Engineer: The starting design is a nanobody against a DUF1797 family protein from Limosilactobacillus reuteri.

Target: MTEAELVVIIIRLIAMQNDDSRDRQKLTFEKFGIPLCYVTYIHSMEEFIFVRYRPYERFRFDDIDLVAIEVF

Starting nanobody: QVQLQESGGGLVQSGGSLRLSCAASRNIFSLILVGWYRQAPGNQRELVASILRNGIEIYVDSVKGRFTISRDIAENTVYLQMNSLNPEDTAVYYCKGLRILNRQLVEYWGKGTQVTVSS

How does it sit?

Analyst: Nothing here is measured in a lab; the structures and the effect of each substitution are computed predictions. Numbering is sequential along each chain, with no antibody scheme.

The nanobody covers a mostly helical face. Its Ile32, Ile100 and Leu105 gather around target Ile10, while Leu52 and Ile58 meet target Phe72, and Asn54 rests against target Ile69. Binder Arg53 forms salt bridges with target Asp63 and Asp65. Target Glu3 has a salt bridge to binder Lys96 and hydrogen bonds to framework Tyr37 and CDR2's Ser50. Each variant is compared with the parent, the best design so far.

Engineer: What does p.Leu105Phe do in CDR3?

Analyst: It gives a predicted loss. Leu105 lies against target Ile10, whereas with phenylalanine the complex cannot be placed reliably. Both side chains are hydrophobic, so the larger, rigid ring may be a poor shape for this spot.

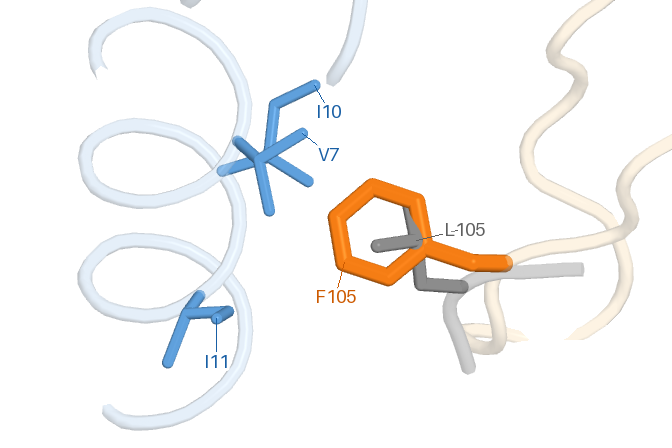
The p.Leu105Phe site with target Val7, Ile10 and Ile11, showing the old side chain in gray, the new in orange and target residues in blue. In every panel, a dashed line is a polar contact in that particular model; the text goes by what most predictions agree on, which may be fewer bonds.

Engineer: And p.Ile32Val, in CDR1?

Analyst: That is predicted to be tolerated, and the parent stays. Valine, one carbon shorter, keeps the contacts with target Ile10 and Asp65 but no longer reaches Ile69. Binder Arg53 also loses some packing against Asp65. A slightly smaller branched side chain apparently suffices.

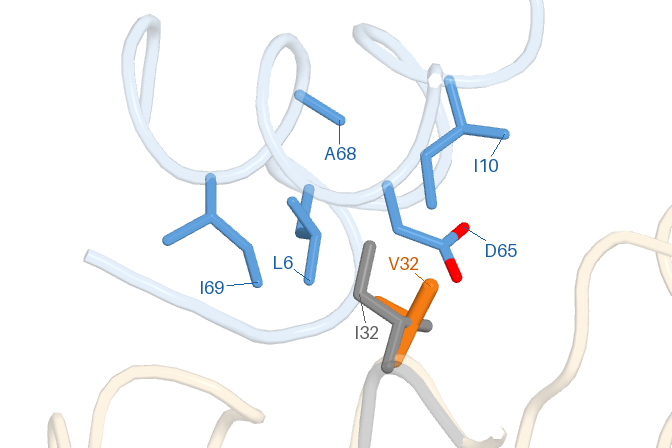
The p.Ile32Val site with target Leu6, Ile10, Asp65, Ala68 and Ile69.

Engineer: How does p.Ile56Trp fare in CDR2?

Analyst: The calculation finds little difference, so it is not kept. Ile56 has no consistent partner, while tryptophan reaches target Ile69 and Phe72, and binder Arg103 picks up target Asn18. However, binder Ile32 loses Ile10 and Ile69, and Leu52 loses Phe72. The ring seems to trade one set of contacts for another.

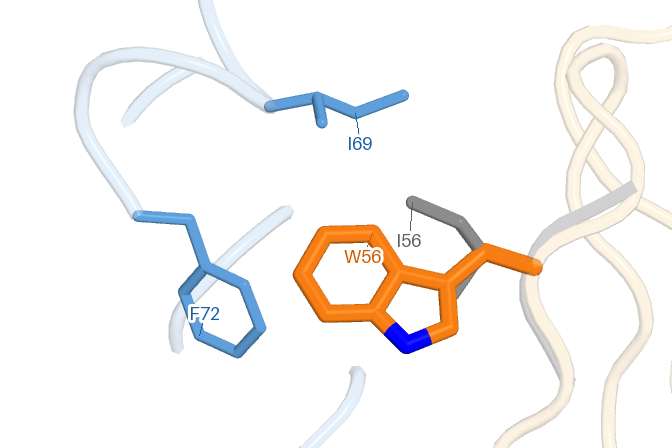
The p.Ile56Trp site with target Ile69 and Phe72, the old binder overlaid on the new pose.

Engineer: What about p.Ile56Arg?

Analyst: It brings a predicted gain and becomes the parent. Arginine reaches target Phe72, although binder Leu52 loses target Leu6 and Arg53 packs less against Asp65. A long, flexible, cationic side chain can lie along an aromatic ring, and here it may do so without unseating Ile32 as tryptophan does.

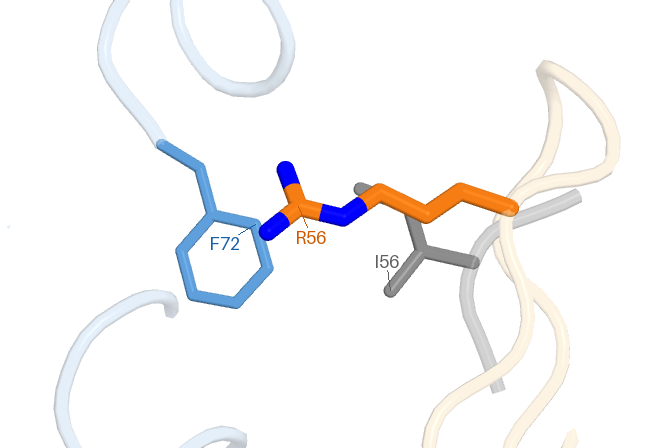
The p.Ile56Arg site with target Phe72.

Engineer: What happens with p.Ile32Tyr and p.Arg53Asn together?

Analyst: The pair is strongly disfavored by the calculation. In the parent, Ile32 touches target Ile10, Asp65 and Ile69, and Arg53 bridges to Asp63 and Asp65; the variant has no dependable binding geometry. Tyrosine could crowd the site, and neutral asparagine cannot form salt bridges, but their effects cannot be separated.

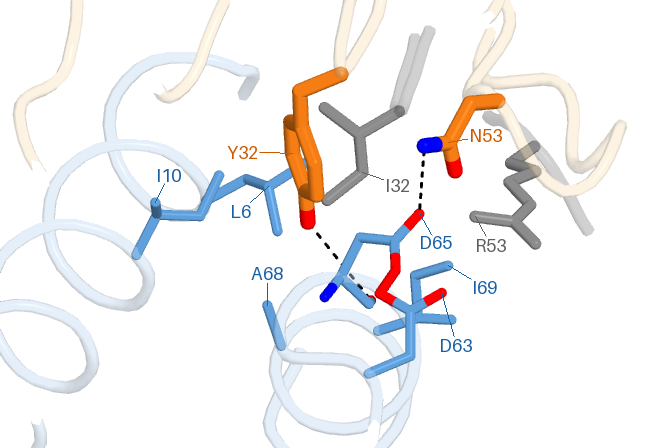
The p.Ile32Tyr and p.Arg53Asn sites with target Leu6, Ile10, Asp63, Asp65, Ala68 and Ile69.

Engineer: And p.Ile32Tyr with p.Ile100Met?

Analyst: A large predicted loss follows. Both original isoleucines contact target Ile10, with Ile100 also meeting Ile64, and the variant's placement is uncertain. Tyr32 is suspect because it appears in both pairs, though it is not tested alone and methionine could contribute.

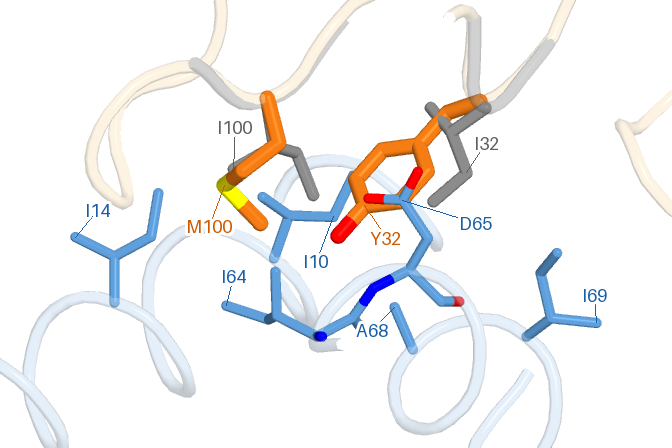
The p.Ile32Tyr and p.Ile100Met sites with target Ile10, Ile14, Ile64, Asp65, Ala68 and Ile69, the variant overlaid on the parent's pose.

Engineer: How about p.Arg103Tyr in CDR3?

Analyst: It is predicted to be damaging. Arg103 lies against target Gln17 and hydrogen bonds to its backbone. Tyrosine keeps the packing but loses the bond, which suggests that arginine's reach and hydrogen bond donors matter here.

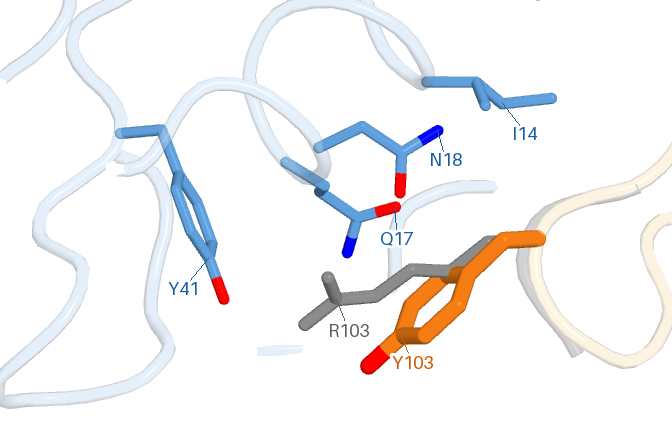
The p.Arg103Tyr site with target Ile14, Gln17, Asn18 and Tyr41.

Engineer: What comes of p.Gln104Glu, next door?

Analyst: The predicted effect is neutral, leaving the parent in place. Either side chain only grazes target Ile14, so the new charge probably has little to interact with. Binder Ile32 gains contact with target Leu6, and Arg53 with Asp65, to no evident benefit.

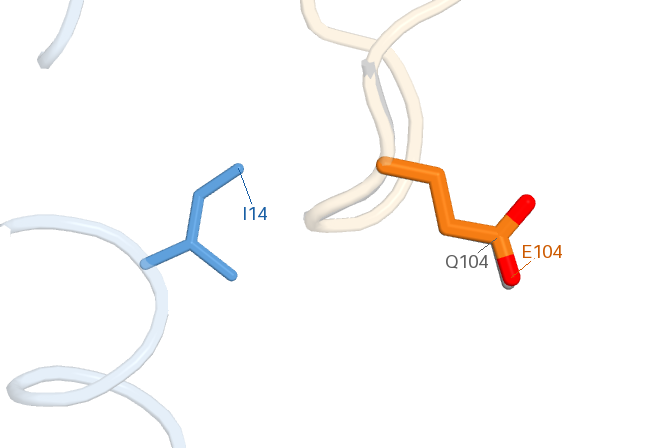
The p.Gln104Glu site with target Ile14.

Engineer: What does p.Arg56Val do?

Analyst: The calculation disfavors it. Valine gives up arginine's contact with target Phe72, while binder Leu52 regains target Leu6. This resembles the starting isoleucine, suggesting that short, branched hydrophobic side chains offer little at this position.

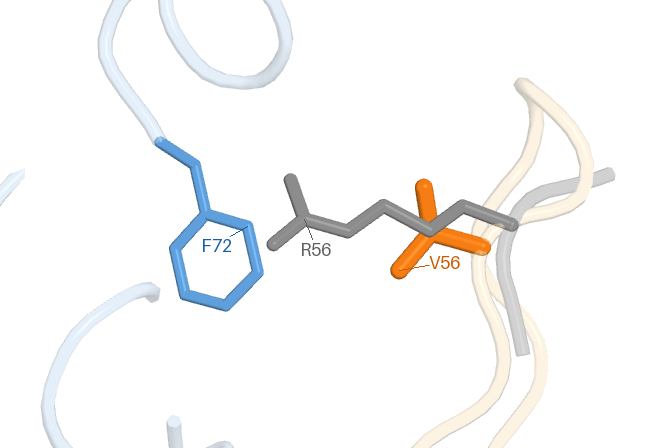
The p.Arg56Val site with target Phe72.

Engineer: And p.Arg56Gln combined with p.Ile58Ala?

Analyst: Together they are predicted to be tolerated, and the parent is retained. Arg56 and Ile58 both touch target Phe72, and neither replacement holds a lasting target contact. The contacts do not explain why this costs so little, and it cautions against attributing arginine's advantage to Phe72 alone.

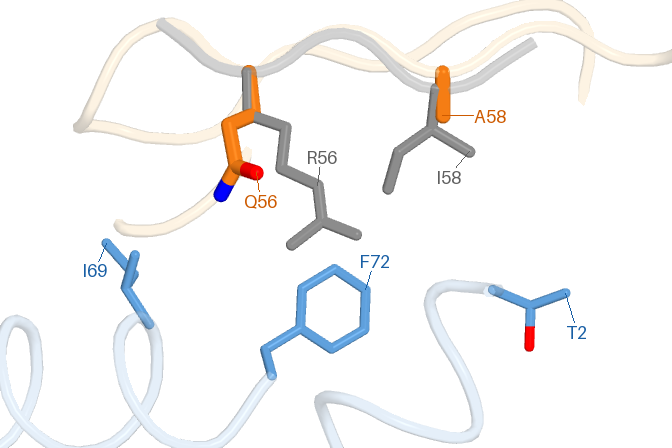
The p.Arg56Gln and p.Ile58Ala sites with target Thr2, Ile69 and Phe72.

Engineer: What is the outcome of p.Asn54Gly with p.Ile100Trp?

Analyst: They are predicted to be severely damaging. The parent's Asn54 meets target Ile69 and its Ile100 meets Ile10 and Ile64, but no trustworthy arrangement emerges for the variant. Glycine removes a side chain and may loosen CDR2, while tryptophan adds considerable bulk to CDR3. Either could be responsible.

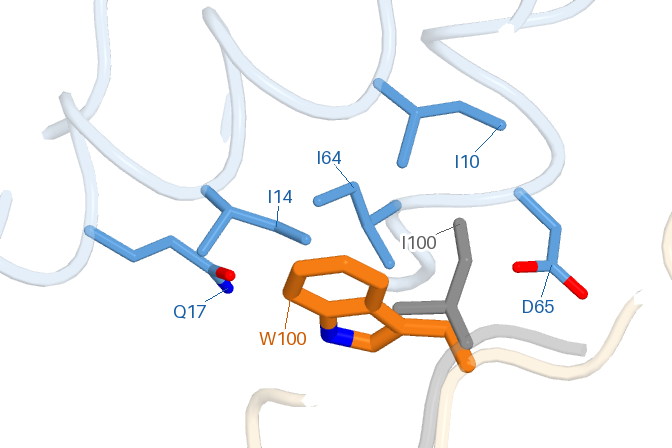
The p.Ile100Trp site with target Ile10, Ile14, Gln17, Ile64 and Asp65, the variant overlaid on the parent's pose.

Engineer: How does p.Arg53Lys compare?

Analyst: It is favored by the calculation and is carried forward. Lysine preserves the salt bridges to target Asp63 and Asp65 and adds packing against Asp65. Its slimmer tip may settle more easily beside the two carboxylates while supplying the same charge.

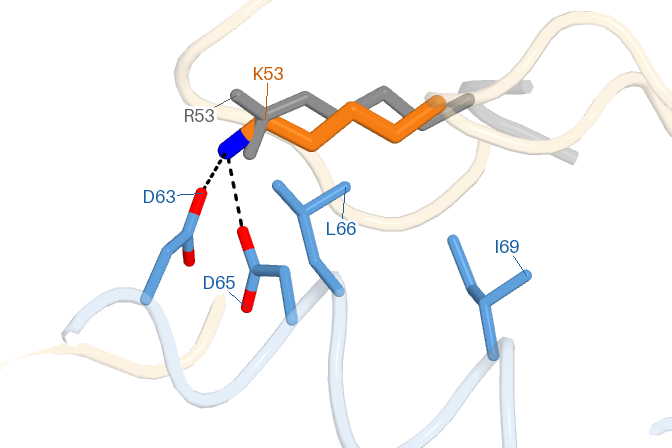
The p.Arg53Lys site with target Asp63, Asp65, Leu66 and Ile69.

Engineer: What about p.Ser30Ile in CDR1?

Analyst: This one is predicted to be advantageous and joins the parent. Serine and isoleucine alike make only marginal contact with target Asp65, so the contacts leave the result unexplained. An effect on the loop's shape is possible.

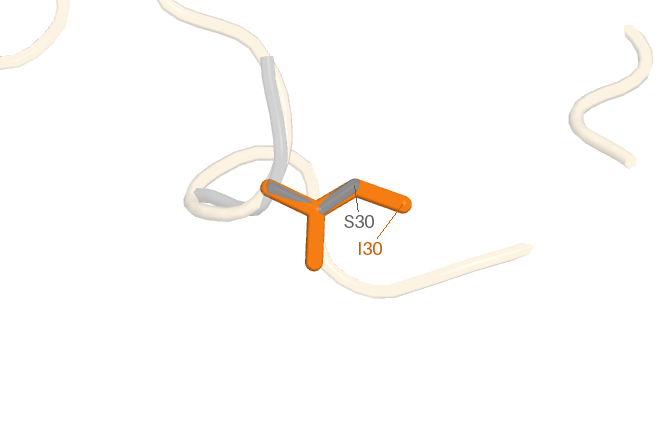
The p.Ser30Ile site, with no target residue close enough to be drawn.

Engineer: And p.Leu33Met together with p.Val106Tyr?

Analyst: The pair yields a predicted gain, and both are kept. Leu33 rests against target Glu3, whereas methionine just brushes Glu3 and Leu6. Neither residue at binder position 106 engages the target consistently. Binder Lys96 and Leu98 gain packing against Glu3, while Ile32 loses target Leu6. A closer fit around Glu3 may be the benefit, but neither substitution can be credited alone.

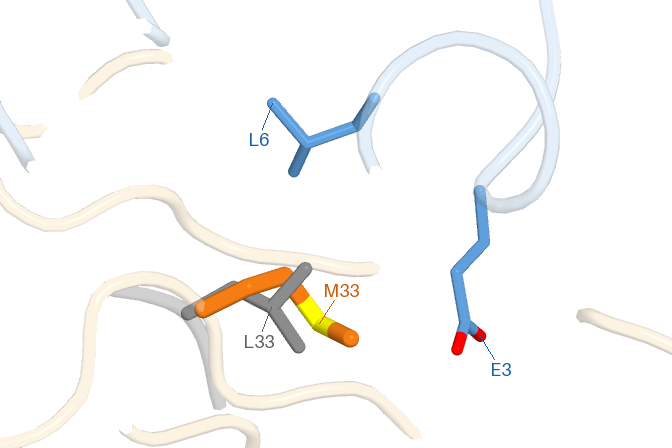
The p.Leu33Met site with target Glu3 and Leu6.

Engineer: What does p.Leu52Ile do in CDR2?

Analyst: It leaves the prediction essentially unchanged and is not adopted. Both isomers contact target Ile69 and Phe72. Binder Lys53 gains Ile69 but loses its salt bridge to Asp63, and binder Glu107 no longer sits close to the like-charged target Glu3. These shifts may offset one another.

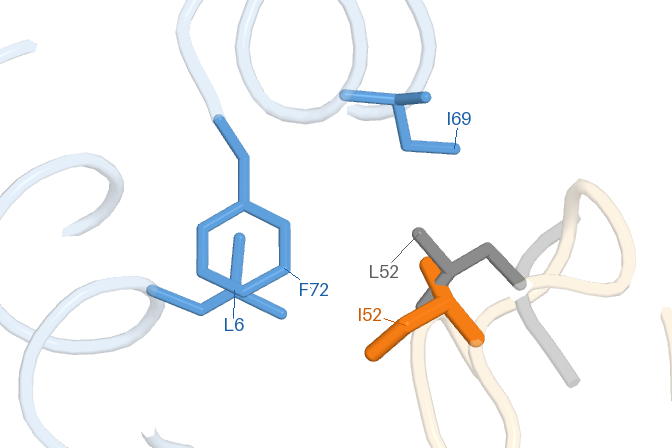
The p.Leu52Ile site with target Leu6, Ile69 and Phe72.

Engineer: How does p.Leu98Pro fare in CDR3?

Analyst: The result is a large predicted loss. Leu98 lies against target Glu3, which proline scarcely reaches. Binder Leu105 also loses target Ile10, although Ile32 gains Leu6. Proline restricts the backbone and lacks an amide hydrogen, so it may distort the loop that positions Leu105.

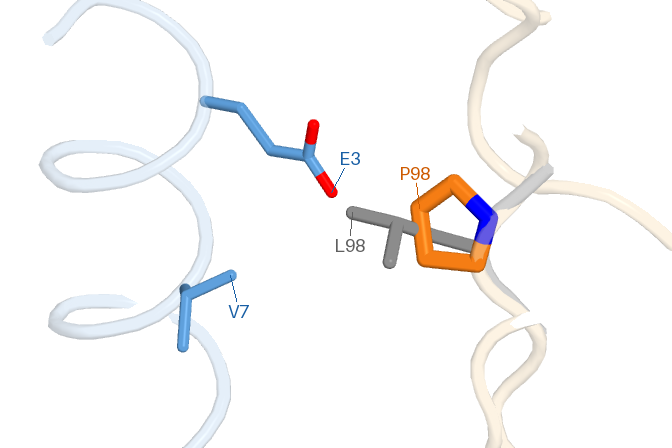
The p.Leu98Pro site with target Glu3 and Val7.

Engineer: What does p.Gln104Glu do on the current parent?

Analyst: Once more it is predicted to be tolerated, and glutamine stays. Both residues merely skim target Ile14. The same result in two backgrounds suggests that this peripheral position accepts a negative charge.

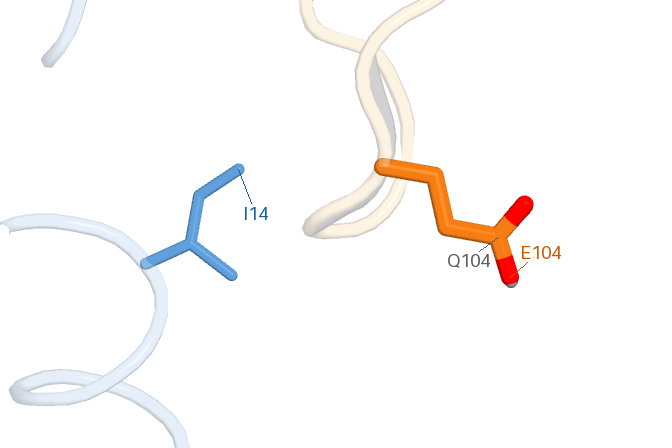
The p.Gln104Glu site on the updated parent, with target Ile14.

Engineer: And p.Ile100Tyr?

Analyst: The calculation strongly disfavors it. Tyrosine keeps isoleucine's contacts with target Ile10 and Ile64 and adds Ile14. Binder Arg103 also gains Ile14, and Ile32 gains Leu6. The added contacts do not account for the loss; the ring may fit awkwardly, or its hydroxyl may be poorly satisfied among hydrophobic neighbors. The methionine and tryptophan variants agree with a preference for isoleucine, though each carries a second substitution.

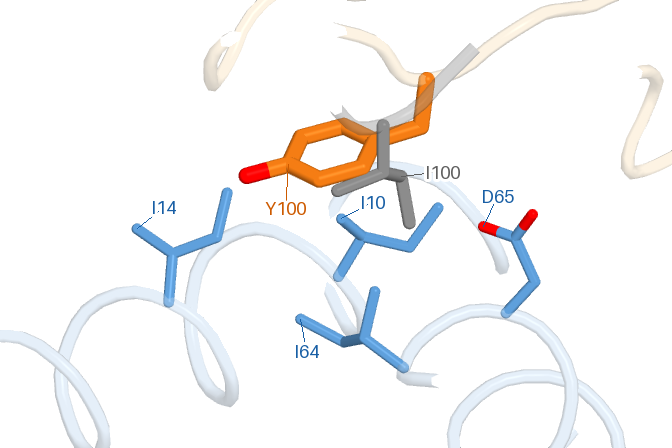
The p.Ile100Tyr site with target Ile10, Ile14, Ile64 and Asp65.

Engineer: Which design is best overall?

Analyst: It carries p.Ser30Ile, p.Leu33Met, p.Arg53Lys, p.Ile56Arg and p.Val106Tyr. It shows a large predicted gain over the start, and its interface is modelled with confidence.

Final nanobody: QVQLQESGGGLVQSGGSLRLSCAASRNIFILIMVGWYRQAPGNQRELVASILKNGREIYVDSVKGRFTISRDIAENTVYLQMNSLNPEDTAVYYCKGLRILNRQLYEYWGKGTQVTVSS

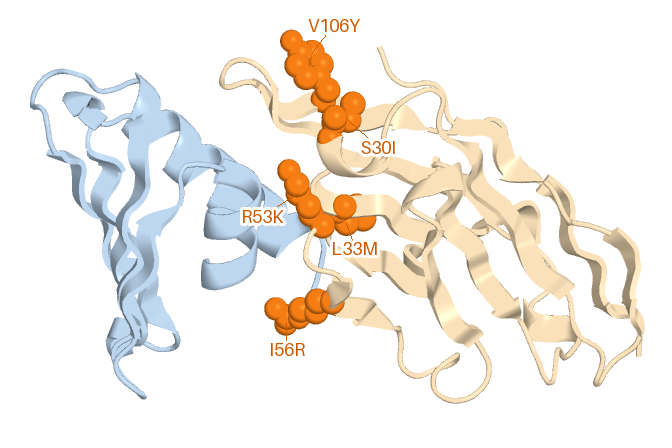
The whole final complex, with the target pale blue, the binder pale orange and side chains that differ from the start as orange spheres.

Engineer: What does this target want from a binder?

Analyst: The predictions favor branched aliphatic side chains around target Ile10: isoleucine or valine at binder position 32, isoleucine at 100 and leucine at 105. They favor a positive charge at 53, preferably lysine, facing target Asp63 and Asp65, and arginine at 103 to reach the backbone of target Gln17. Target Glu3 is held by binder Tyr37, Lys96 and Leu98.

Near target Phe72 there is more freedom. Leucine or isoleucine serves at binder position 52, and arginine is preferred to isoleucine or valine at 56. Binder Ile30 and the Met33 and Tyr106 pair are favored despite little direct contact.

The predictions argue against phenylalanine at binder position 105, tyrosine at 100 or 103, proline at 98 and, less certainly, tyrosine at 32. Around target Ile10, they favor preserving a compact hydrophobic fit over adding aromatic bulk, even when that bulk makes more contacts.